Designing a minibinder against a SUKH-4 immunity protein

The target is a SUKH-4 immunity protein from Micromonospora, or possibly one domain of it. The site of interest is built largely from loops, with contributions from strands and helices, and mixes aromatic and aliphatic side chains with charges of both signs.

Target sequence: MSWDGFVKHVVGLDKPAADYPAPVEADTQGRAITDPAMMIPVSSSEADNTRTLRLIGYWCAPGEEHWPDPALFVDHEADAVVQRRVSDYLRGGTWFVATAGHSLCRLCGTRNGSTELTDGRYFVWPEGLAHYIDAHGVRLPDEITELMDQPPAPVDVEAFERDVLETEEILIDTAWWRSVRGSQS

The starting binder has 64 residues and no reliably predicted position on the target.

Starting sequence: SQERAIRNLVDHMIEVPSYFVKDLGDLEKIISFLERVVERYGSEAAKEALARLRADYEALKAAQ

Folding the sequences together gives this model.
């Protein structure tokens, strides 16, 4: 079976479950629970973000307390034009990895997605993230929304998946999102 | 390296799938994938994930 066929058969990307990405391996340091002031080194890996996709938009649930709480991101005063632009960007993502199952909104319980999306450049996110913006007034941090001025470009999925799995040119960073605690910016 | 890339993917698959509600068929798909990764690459990350997901599968099956 070719590596491309293997990747297409499989959905999902991961982080060390047993070695929760506590900031150990590269030079990544945790933030919120692990105090941002302890980020002694720095964000050198963040300086090379063109080769690292940031995971965003996963929300806490019982047993999943390491994700941010979406209630802390609700902002009823958020600029409606910006919110619509962000939602359109998120809905315009390319199907990157289909996961098995379905996601439920942490705020209202509706099924809001079944797959993961990417823009191939900055982020990976669950399909249901746009629902939080549209239905609940969630405002994402400016660090994210400032990169969403233009629609996401189409992604060549086969080439993208190969680069993730075989060449290490693209890695997924889950630690940054875990450190975000609200719409702060 | 190939093992690092496989570990990154497998680790993502464990965390992301736990975000989604899964039935036995969903778990069977993920288990089958990890079995192939173990068979082809001998990945220790995939072996660890497979053991966890098989336990989840049996727990869900027993709850039906």
């Amino acid at each position: 079976m070719s590596w491309d066929g293997f990747v297409k058969h499989v959905v999902g990307l991961d982080k060390p479950a047993a070695d929760y990405p506590a900031p150990v391996e590269a030079d990544t340091q945790g933030r919120a629970i692990t105090d941002p002031a302890m980020m002694i080194p720095v964000s050198s890996s963040e300086a090379d973000n063109t080769r690292t996709l940031r995971l965003i938009g996963y929300w806490c649930a019982p047993g999943e307390e390491h994700w941010p709480d979406p209630a802390l991101f609700v902002d009823h005063e958020a600029d409606a034009v910006v919110q619509r632009r962000v939602s359109d960007y998120l809905r315009g993502g390319t199907w990157f990895v289909a996961t098995a199952g379905h996601s439920l909104c942490r705020l209202c319980g509706t099924r809001n997605g079944s797959t993961e999306l990417t823009d191939g450049r900055y982020f990976v996110w669950p399909e249901g993230l746009a629902h939080y913006i549209d239905a609940h007034g969630v405002r994402l941090p400016d660090e994210i929304t400032e990169l969403m001025d233009q629609p996401p470009a189409p992604v060549d999925v086969e080439a993208f998946e190969r680069d993730v799995l075989e060449t290490e040119e693209i890695l997924i960073d889950t630690a940054w999102w875990r450190s975000v605690r609200g719409s702060q910016s | 390296s190939q093992e690092r890339a496989i570990r990154n993917l497998v680790d993502h698959m464990i965390e992301v799938p736990s975000y989604f509600v899964k039935d036995l068929g969903d778990l069977e798909k993920i288990i089958s994938f990890l079995e192939r990764v173990v068979e082809r690459y001998g990945s220790e990350a995939a072996k660890e994930a497979l053991a966890r997901l098989r336990a989840d599968y049996e727990a869900l099956k027993a709850a039906q």

All structures and outcomes here are computed rather than measured, so real binding may differ. Each variant is made from the best design so far, called the incumbent.

1. Problem: Do D11->E and E15->Q help or harm binding? Solution: They are predicted to harm it. In the binder's first helix, one acid grows longer and another becomes a neutral amide. Neither design docks reliably, so contacts cannot explain the loss.

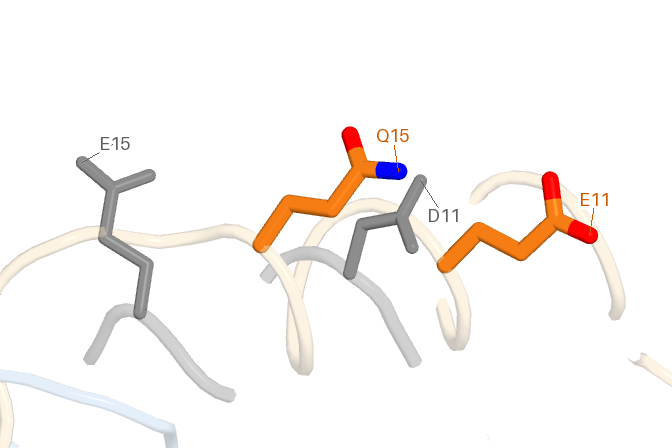
E15->Q and D11->E, with old side chains gray and new ones orange; target residues, blue in close-ups, are too distant to appear. These views use one predicted model apiece and draw its polar contacts as dashes; some don't hold up in repeat predictions, and the text doesn't count them.

2. Problem: Is the variant with Q2->M, R4->E and Y41->E an improvement or a regression? Solution: A predicted regression. The binder becomes more negative and still finds no definite position, leaving the cause unclear.

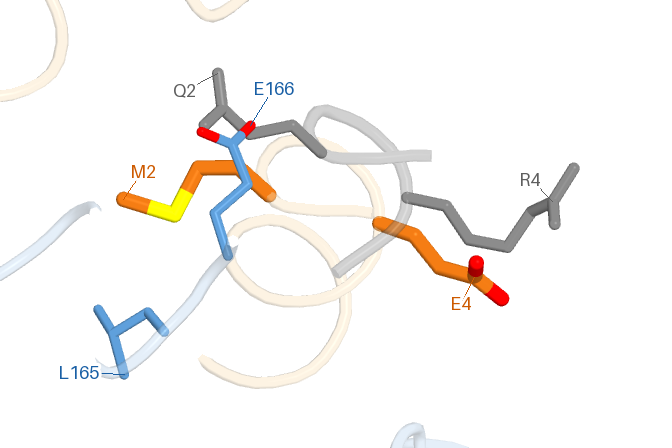
Q2->M and R4->E beside target L165 and E166.

3. Problem: What do H12->K, E15->N and Y19->K do to binding? Solution: Modelled binding weakens. The first helix trades two rings and an acid for two lysines and an amide, with no dependable interface to interpret. The starting design remains the incumbent.

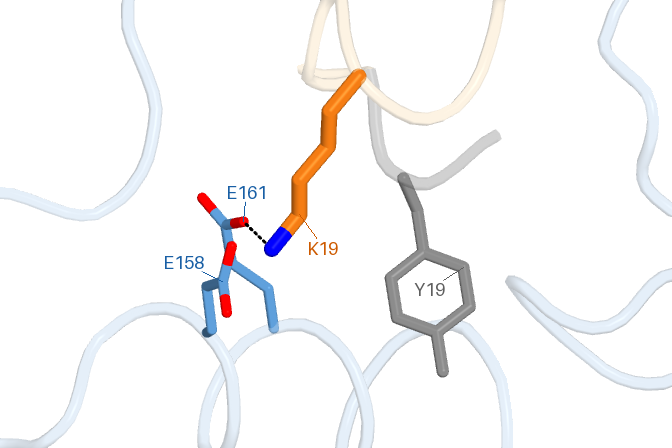
Y19->K with target E158 and E161.

4. Problem: Is complex formation favoured or disfavoured by V16->I, P17->E and I30->P? Solution: Strongly favoured in the prediction. The binder now takes a defined position, with its I16 against target Y58 and its P30 grazing target A98, while its E17 makes no lasting contact. A larger hydrophobic side chain may suit the tyrosine ring, and moving a proline between helices may reshape the backbone, but the effects cannot be separated. All three mutations carry forward in the new incumbent.

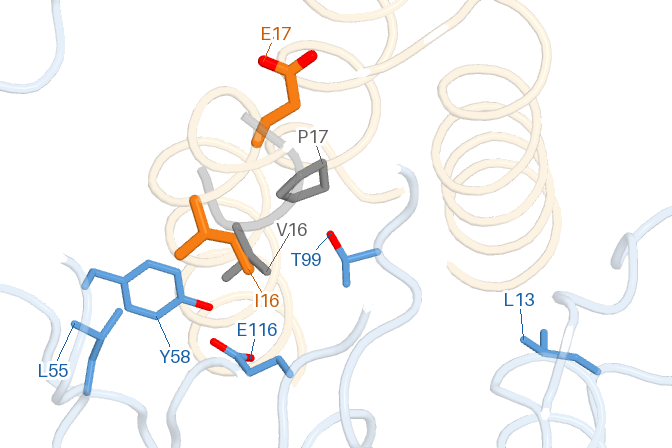
V16->I and P17->E among target L13, L55, Y58, T99 and E116.

5. Problem: I16->F, Y19->A and R40->K: good idea or bad? Solution: Bad; predicted affinity drops sharply. The defined binding position is lost. Binder Y19 nestles among target Y58, W59, S103, R106 and P126 in the incumbent, a space alanine probably cannot fill. Phenylalanine may also crowd target Y58, whereas binder R40 has no stable contact to lose.

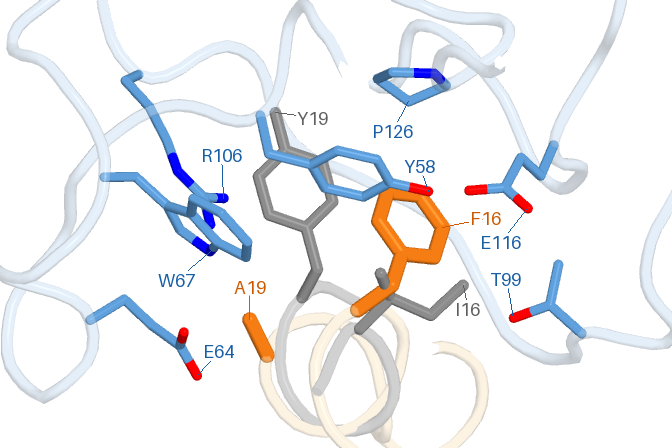
I16->F and Y19->A with target Y58, W67, R106 and P126.

6. Problem: Do E15->D, Y19->R and K29->S sacrifice binding strength? Solution: Yes, a great deal, by prediction. The variant no longer docks reliably. In the incumbent, binder E15 lies against target W67, hydrogen bonds to T174 and forms a salt bridge with R178. Aspartate may be too short for this, and arginine may replace the tyrosine ring poorly beside positive target R106. Binder K29 only brushes target A100.

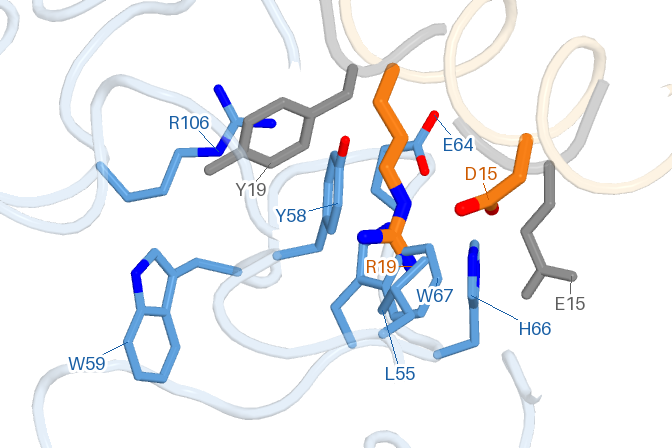
Y19->R and E15->D with target Y58, W59, W67 and R106.

7. Problem: Do S1->Y, Q2->L and F20->N help or harm? Solution: They greatly harm predicted binding. Binder F20 rests on target Y58 and a broad patch including T99, G101, H102 and S103. Asparagine only skims that region, and the binder docks differently. Binder position 1 also loses a backbone hydrogen bond to target E168, while position 2 moves from target E166 to L165. Losing the ring is a plausible cause.

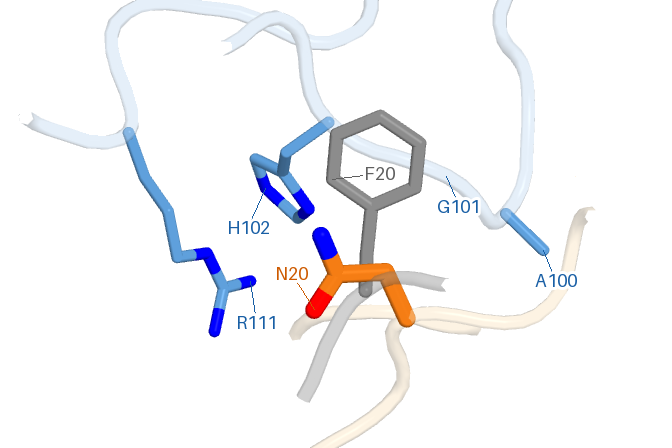
F20->N with target A100, G101, H102 and R111.

8. Problem: Is R4->Y with F20->D an improvement or a regression over the incumbent? Solution: A computed regression. In a different docking arrangement, binder D20 hydrogen bonds to target H102 and pairs with R111. Binder position 4 gives up its salt bridge with target E168 to lie against target K15. The new polar contacts apparently do not repay the lost packing and charge pair.

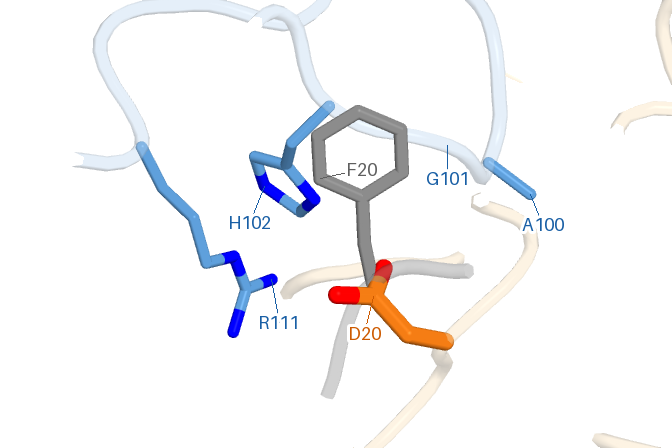
F20->D with target A100, G101, H102 and R111.

9. Problem: What consequence do S1->Y and E15->V have? Solution: Binding is expected to become much weaker. Valine fits against target L55, Y58, W67 and T174, but cannot reproduce glutamate's hydrogen bond or salt bridge. The binder shifts, its I16 leaves target Y58, and its first residue loses the bond to target E168. Hydrophobic contact seems a poor substitute for these polar links.

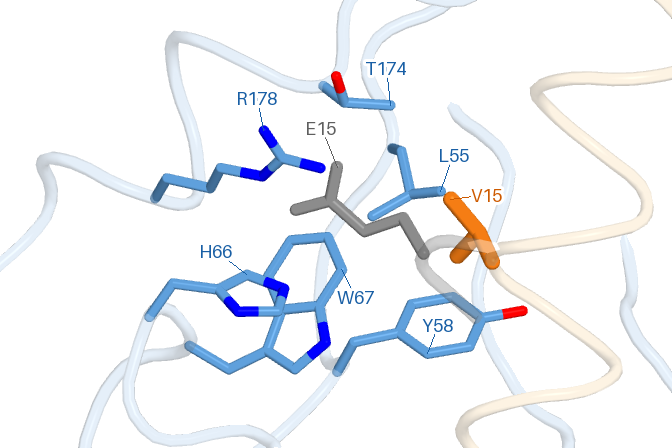
E15->V with target L55, Y58, W67, T174 and R178.

10. Problem: Do R4->E, I16->V and S18->V favour or disfavour the complex? Solution: They strongly disfavour it in the model. No reliable docking remains. Glutamate cannot keep the salt bridge to target E168, valine at 16 offers target Y58 less surface, and valine at 18 lacks the hydroxyl that bonds to target E64. Any of these could contribute.

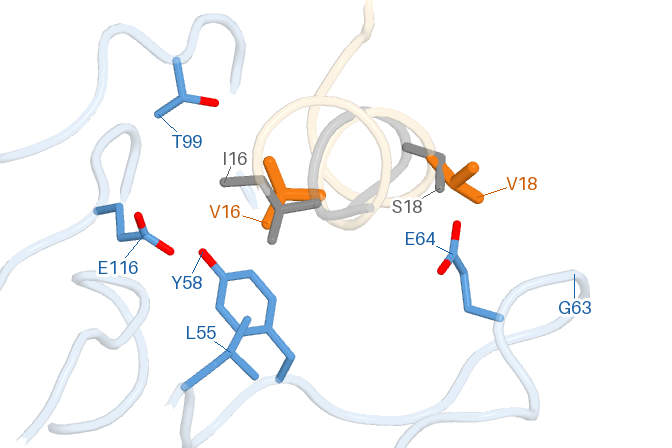
I16->V and S18->V with target L55, Y58, E64 and E116.

11. Problem: Are Y19->W and R36->Y a good idea or a bad one? Solution: Bad; computed affinity falls steeply. Tryptophan keeps most of tyrosine's neighbours and hydrogen bonds to the backbone of target W59, while binder Y36 settles on target H9. However, the binder shifts, breaking hydrogen bonds from its N8 and K22 to the backbones of target I172 and A100. Attractive local contacts may come at the expense of overall fit.

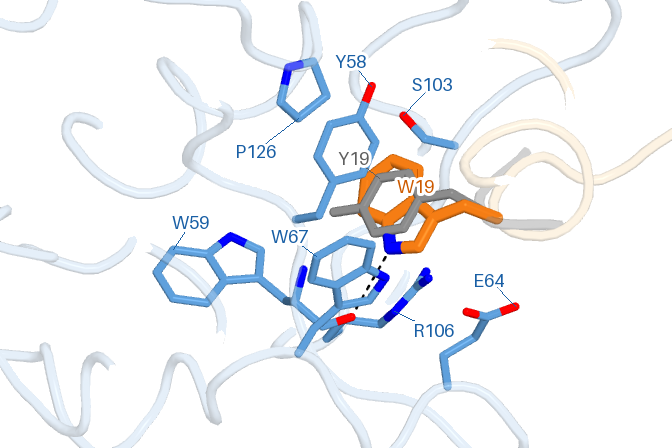
Y19->W among target Y58, W59, S103, R106 and P126.

12. Problem: Do E15->H and Y41->E cost binding strength? Solution: Yes, the predicted loss is large. Histidine stays against target W67 and T174, but without the T174 hydrogen bond or the R178 salt bridge. Binder position 41 loses its hydrogen bond to target E166, which may repel the new glutamate, and the binder slips.

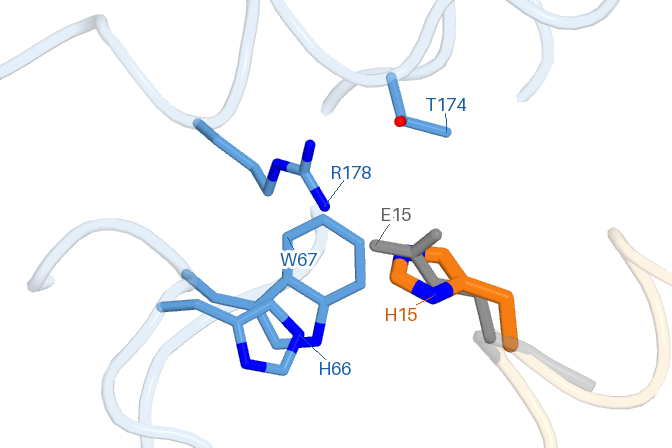
E15->H with target H66, W67, T174 and R178.

13. Problem: Do I6->W and E15->K help or harm binding? Solution: They harm modelled binding severely. The binder sits differently, with its tryptophan spread across target W3, F96, V97, E161 and L165. Lysine loses glutamate's partners and merely grazes target E64. Reversing the charge that faces target R178 probably hurts, though the bulky ring could also drive the rearrangement.

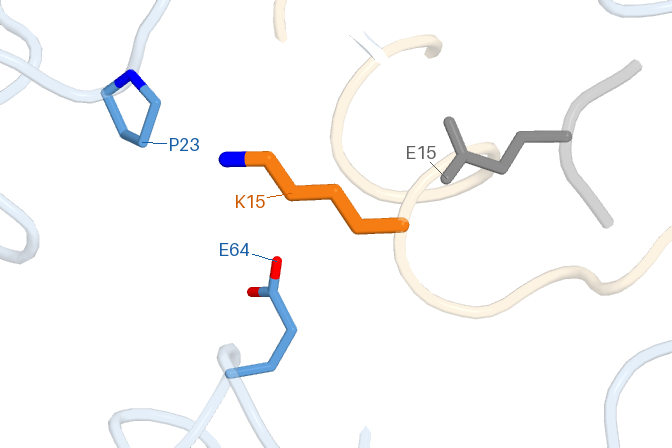
E15->K with target P23 and E64.

14. Problem: Is the variant with A5->P and S18->P an improvement or a regression? Solution: A predicted improvement. Binder A5 hardly reaches target V164, whereas P5 lies along target L165, E166, T167 and E168. Binder P18 swaps serine's hydrogen bond to target E64 for packing. A shift lets binder D26 bond to target H102 and binder P30 meet target A100, although contacts from binder N8 to target L171 and I172, and from binder E15 to target W67, disappear. Proline's compact, rigid ring may suit these surfaces, and it is often tolerated near the start of a helix. Both mutations join the incumbent.

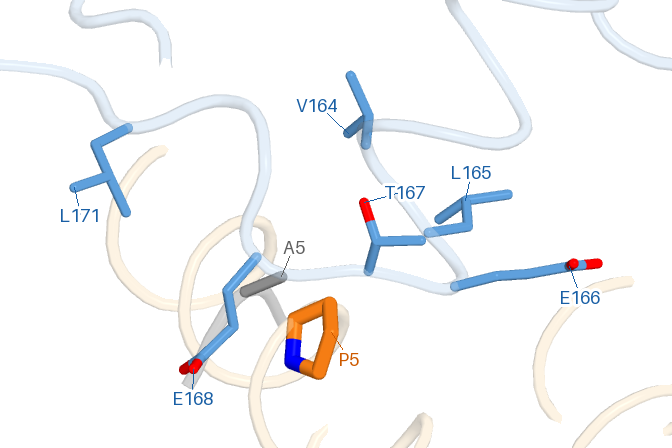
A5->P beside target V164 through E168 and L171.

15. Problem: How do I6->F and H12->M affect binding? Solution: It is predicted to become far weaker. Methionine reaches target L55, F96, I172 and T174 but forfeits histidine's hydrogen bond to target E116. Phenylalanine loses isoleucine's contact with target L165, and binder P5 slides off target L165 and E166. Either mutation could be unseating the helix.

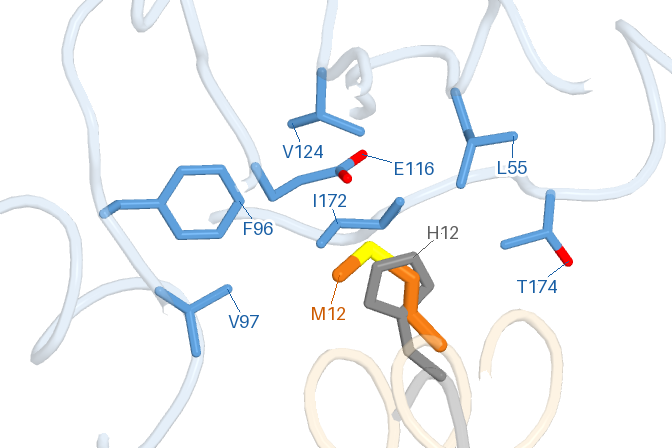
H12->M among target L55, F96, E116, I172 and T174.

16. Problem: Is complex formation favoured or disfavoured by R4->E and L27->M? Solution: Neither; predicted binding is about the same. The salt bridge with target E168 becomes a meeting of like charges, while methionine keeps leucine's contact with target A100. As the binder shifts, its R40 pairs with target E166 and its D23 makes a backbone hydrogen bond with target A100, which may compensate. The incumbent stays.

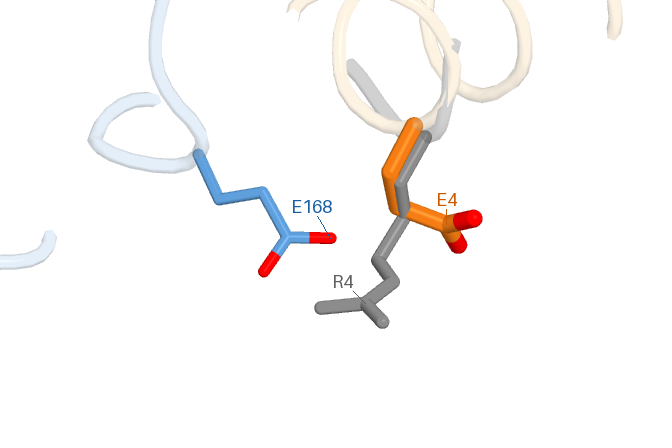
R4->E beside target E168.

17. Problem: P5->A and K29->E: good idea or bad? Solution: Bad; expected affinity drops. Alanine retains target L165 and E166 but not T167 or E168, and binder E29 meets target H9. The binder moves, losing the bond from its D26 to target H102 and the packing of its Y41 on target L165 and E166. This fits a useful role for proline without isolating it.

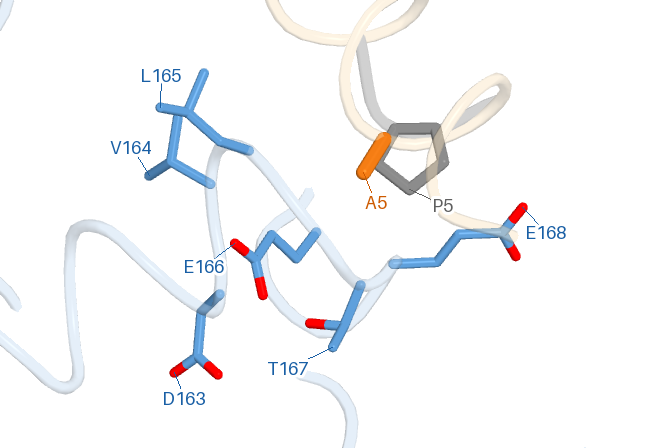
P5->A beside target D163 through E168.

18. Problem: Do R4->H, L9->Y and H12->L sacrifice binding strength? Solution: Yes, heavily, according to the prediction. The salt bridge to target E168 and the hydrogen bond to target E116 both vanish. Tyrosine keeps target V164 but exchanges F96 for V97 and L165, and binder P5 is displaced toward target L171 and D173. Added bulk and lost polar links may both matter.

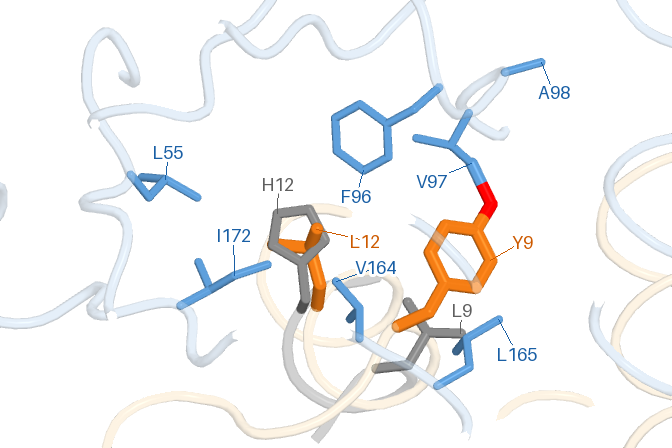
L9->Y and H12->L with target F96, V97, V164, L165 and I172.

The best design is variant 14, which carries A5->P, V16->I, P17->E, S18->P and I30->P. It has a confidently modelled interface and is predicted to bind far better than the start.

Final sequence: SQERPIRNLVDHMIEIEPYFVKDLGDLEKPISFLERVVERYGSEAAKEALARLRADYEALKAAQ

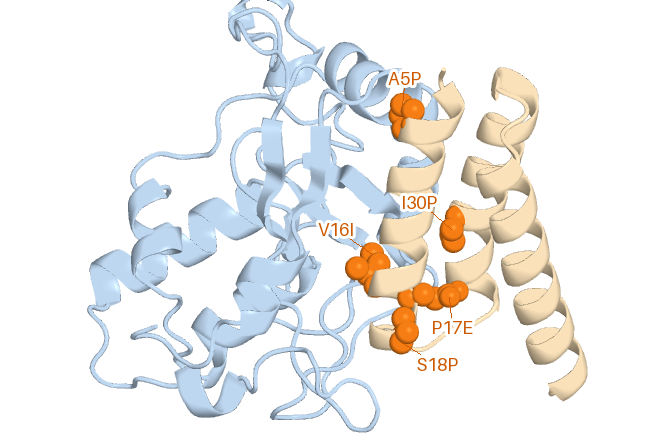
The final complex, with the target pale blue, the binder pale orange and side chains that differ from the start as orange spheres.

What does this target want? Every variant combines mutations, so individual roles are inferences. Along the binder's first helix, the predictions favour modest nonpolar side chains: P5 and I6 against target L165, L9 against target F96 and V164, I16 against target Y58, and P18 against target E64. They also favour polar partners, with binder H12 bonding to target E116 and binder E15 pairing with target R178. The salt bridge from binder R4 appears more negotiable.

Binder Y19 and F20 supply aromatic packing around target Y58 and S103. Beyond them, binder V21, D23 and D26 hydrogen bond to target H102, binder P30 rests on target A98 and A100, and binder Y41 bonds to target E166. The predictions favour keeping this arrangement, and avoiding replacement of the rings at binder positions 19 and 20, loss of the polar links at 12 and 15, and bulky aromatics at 6 and 9.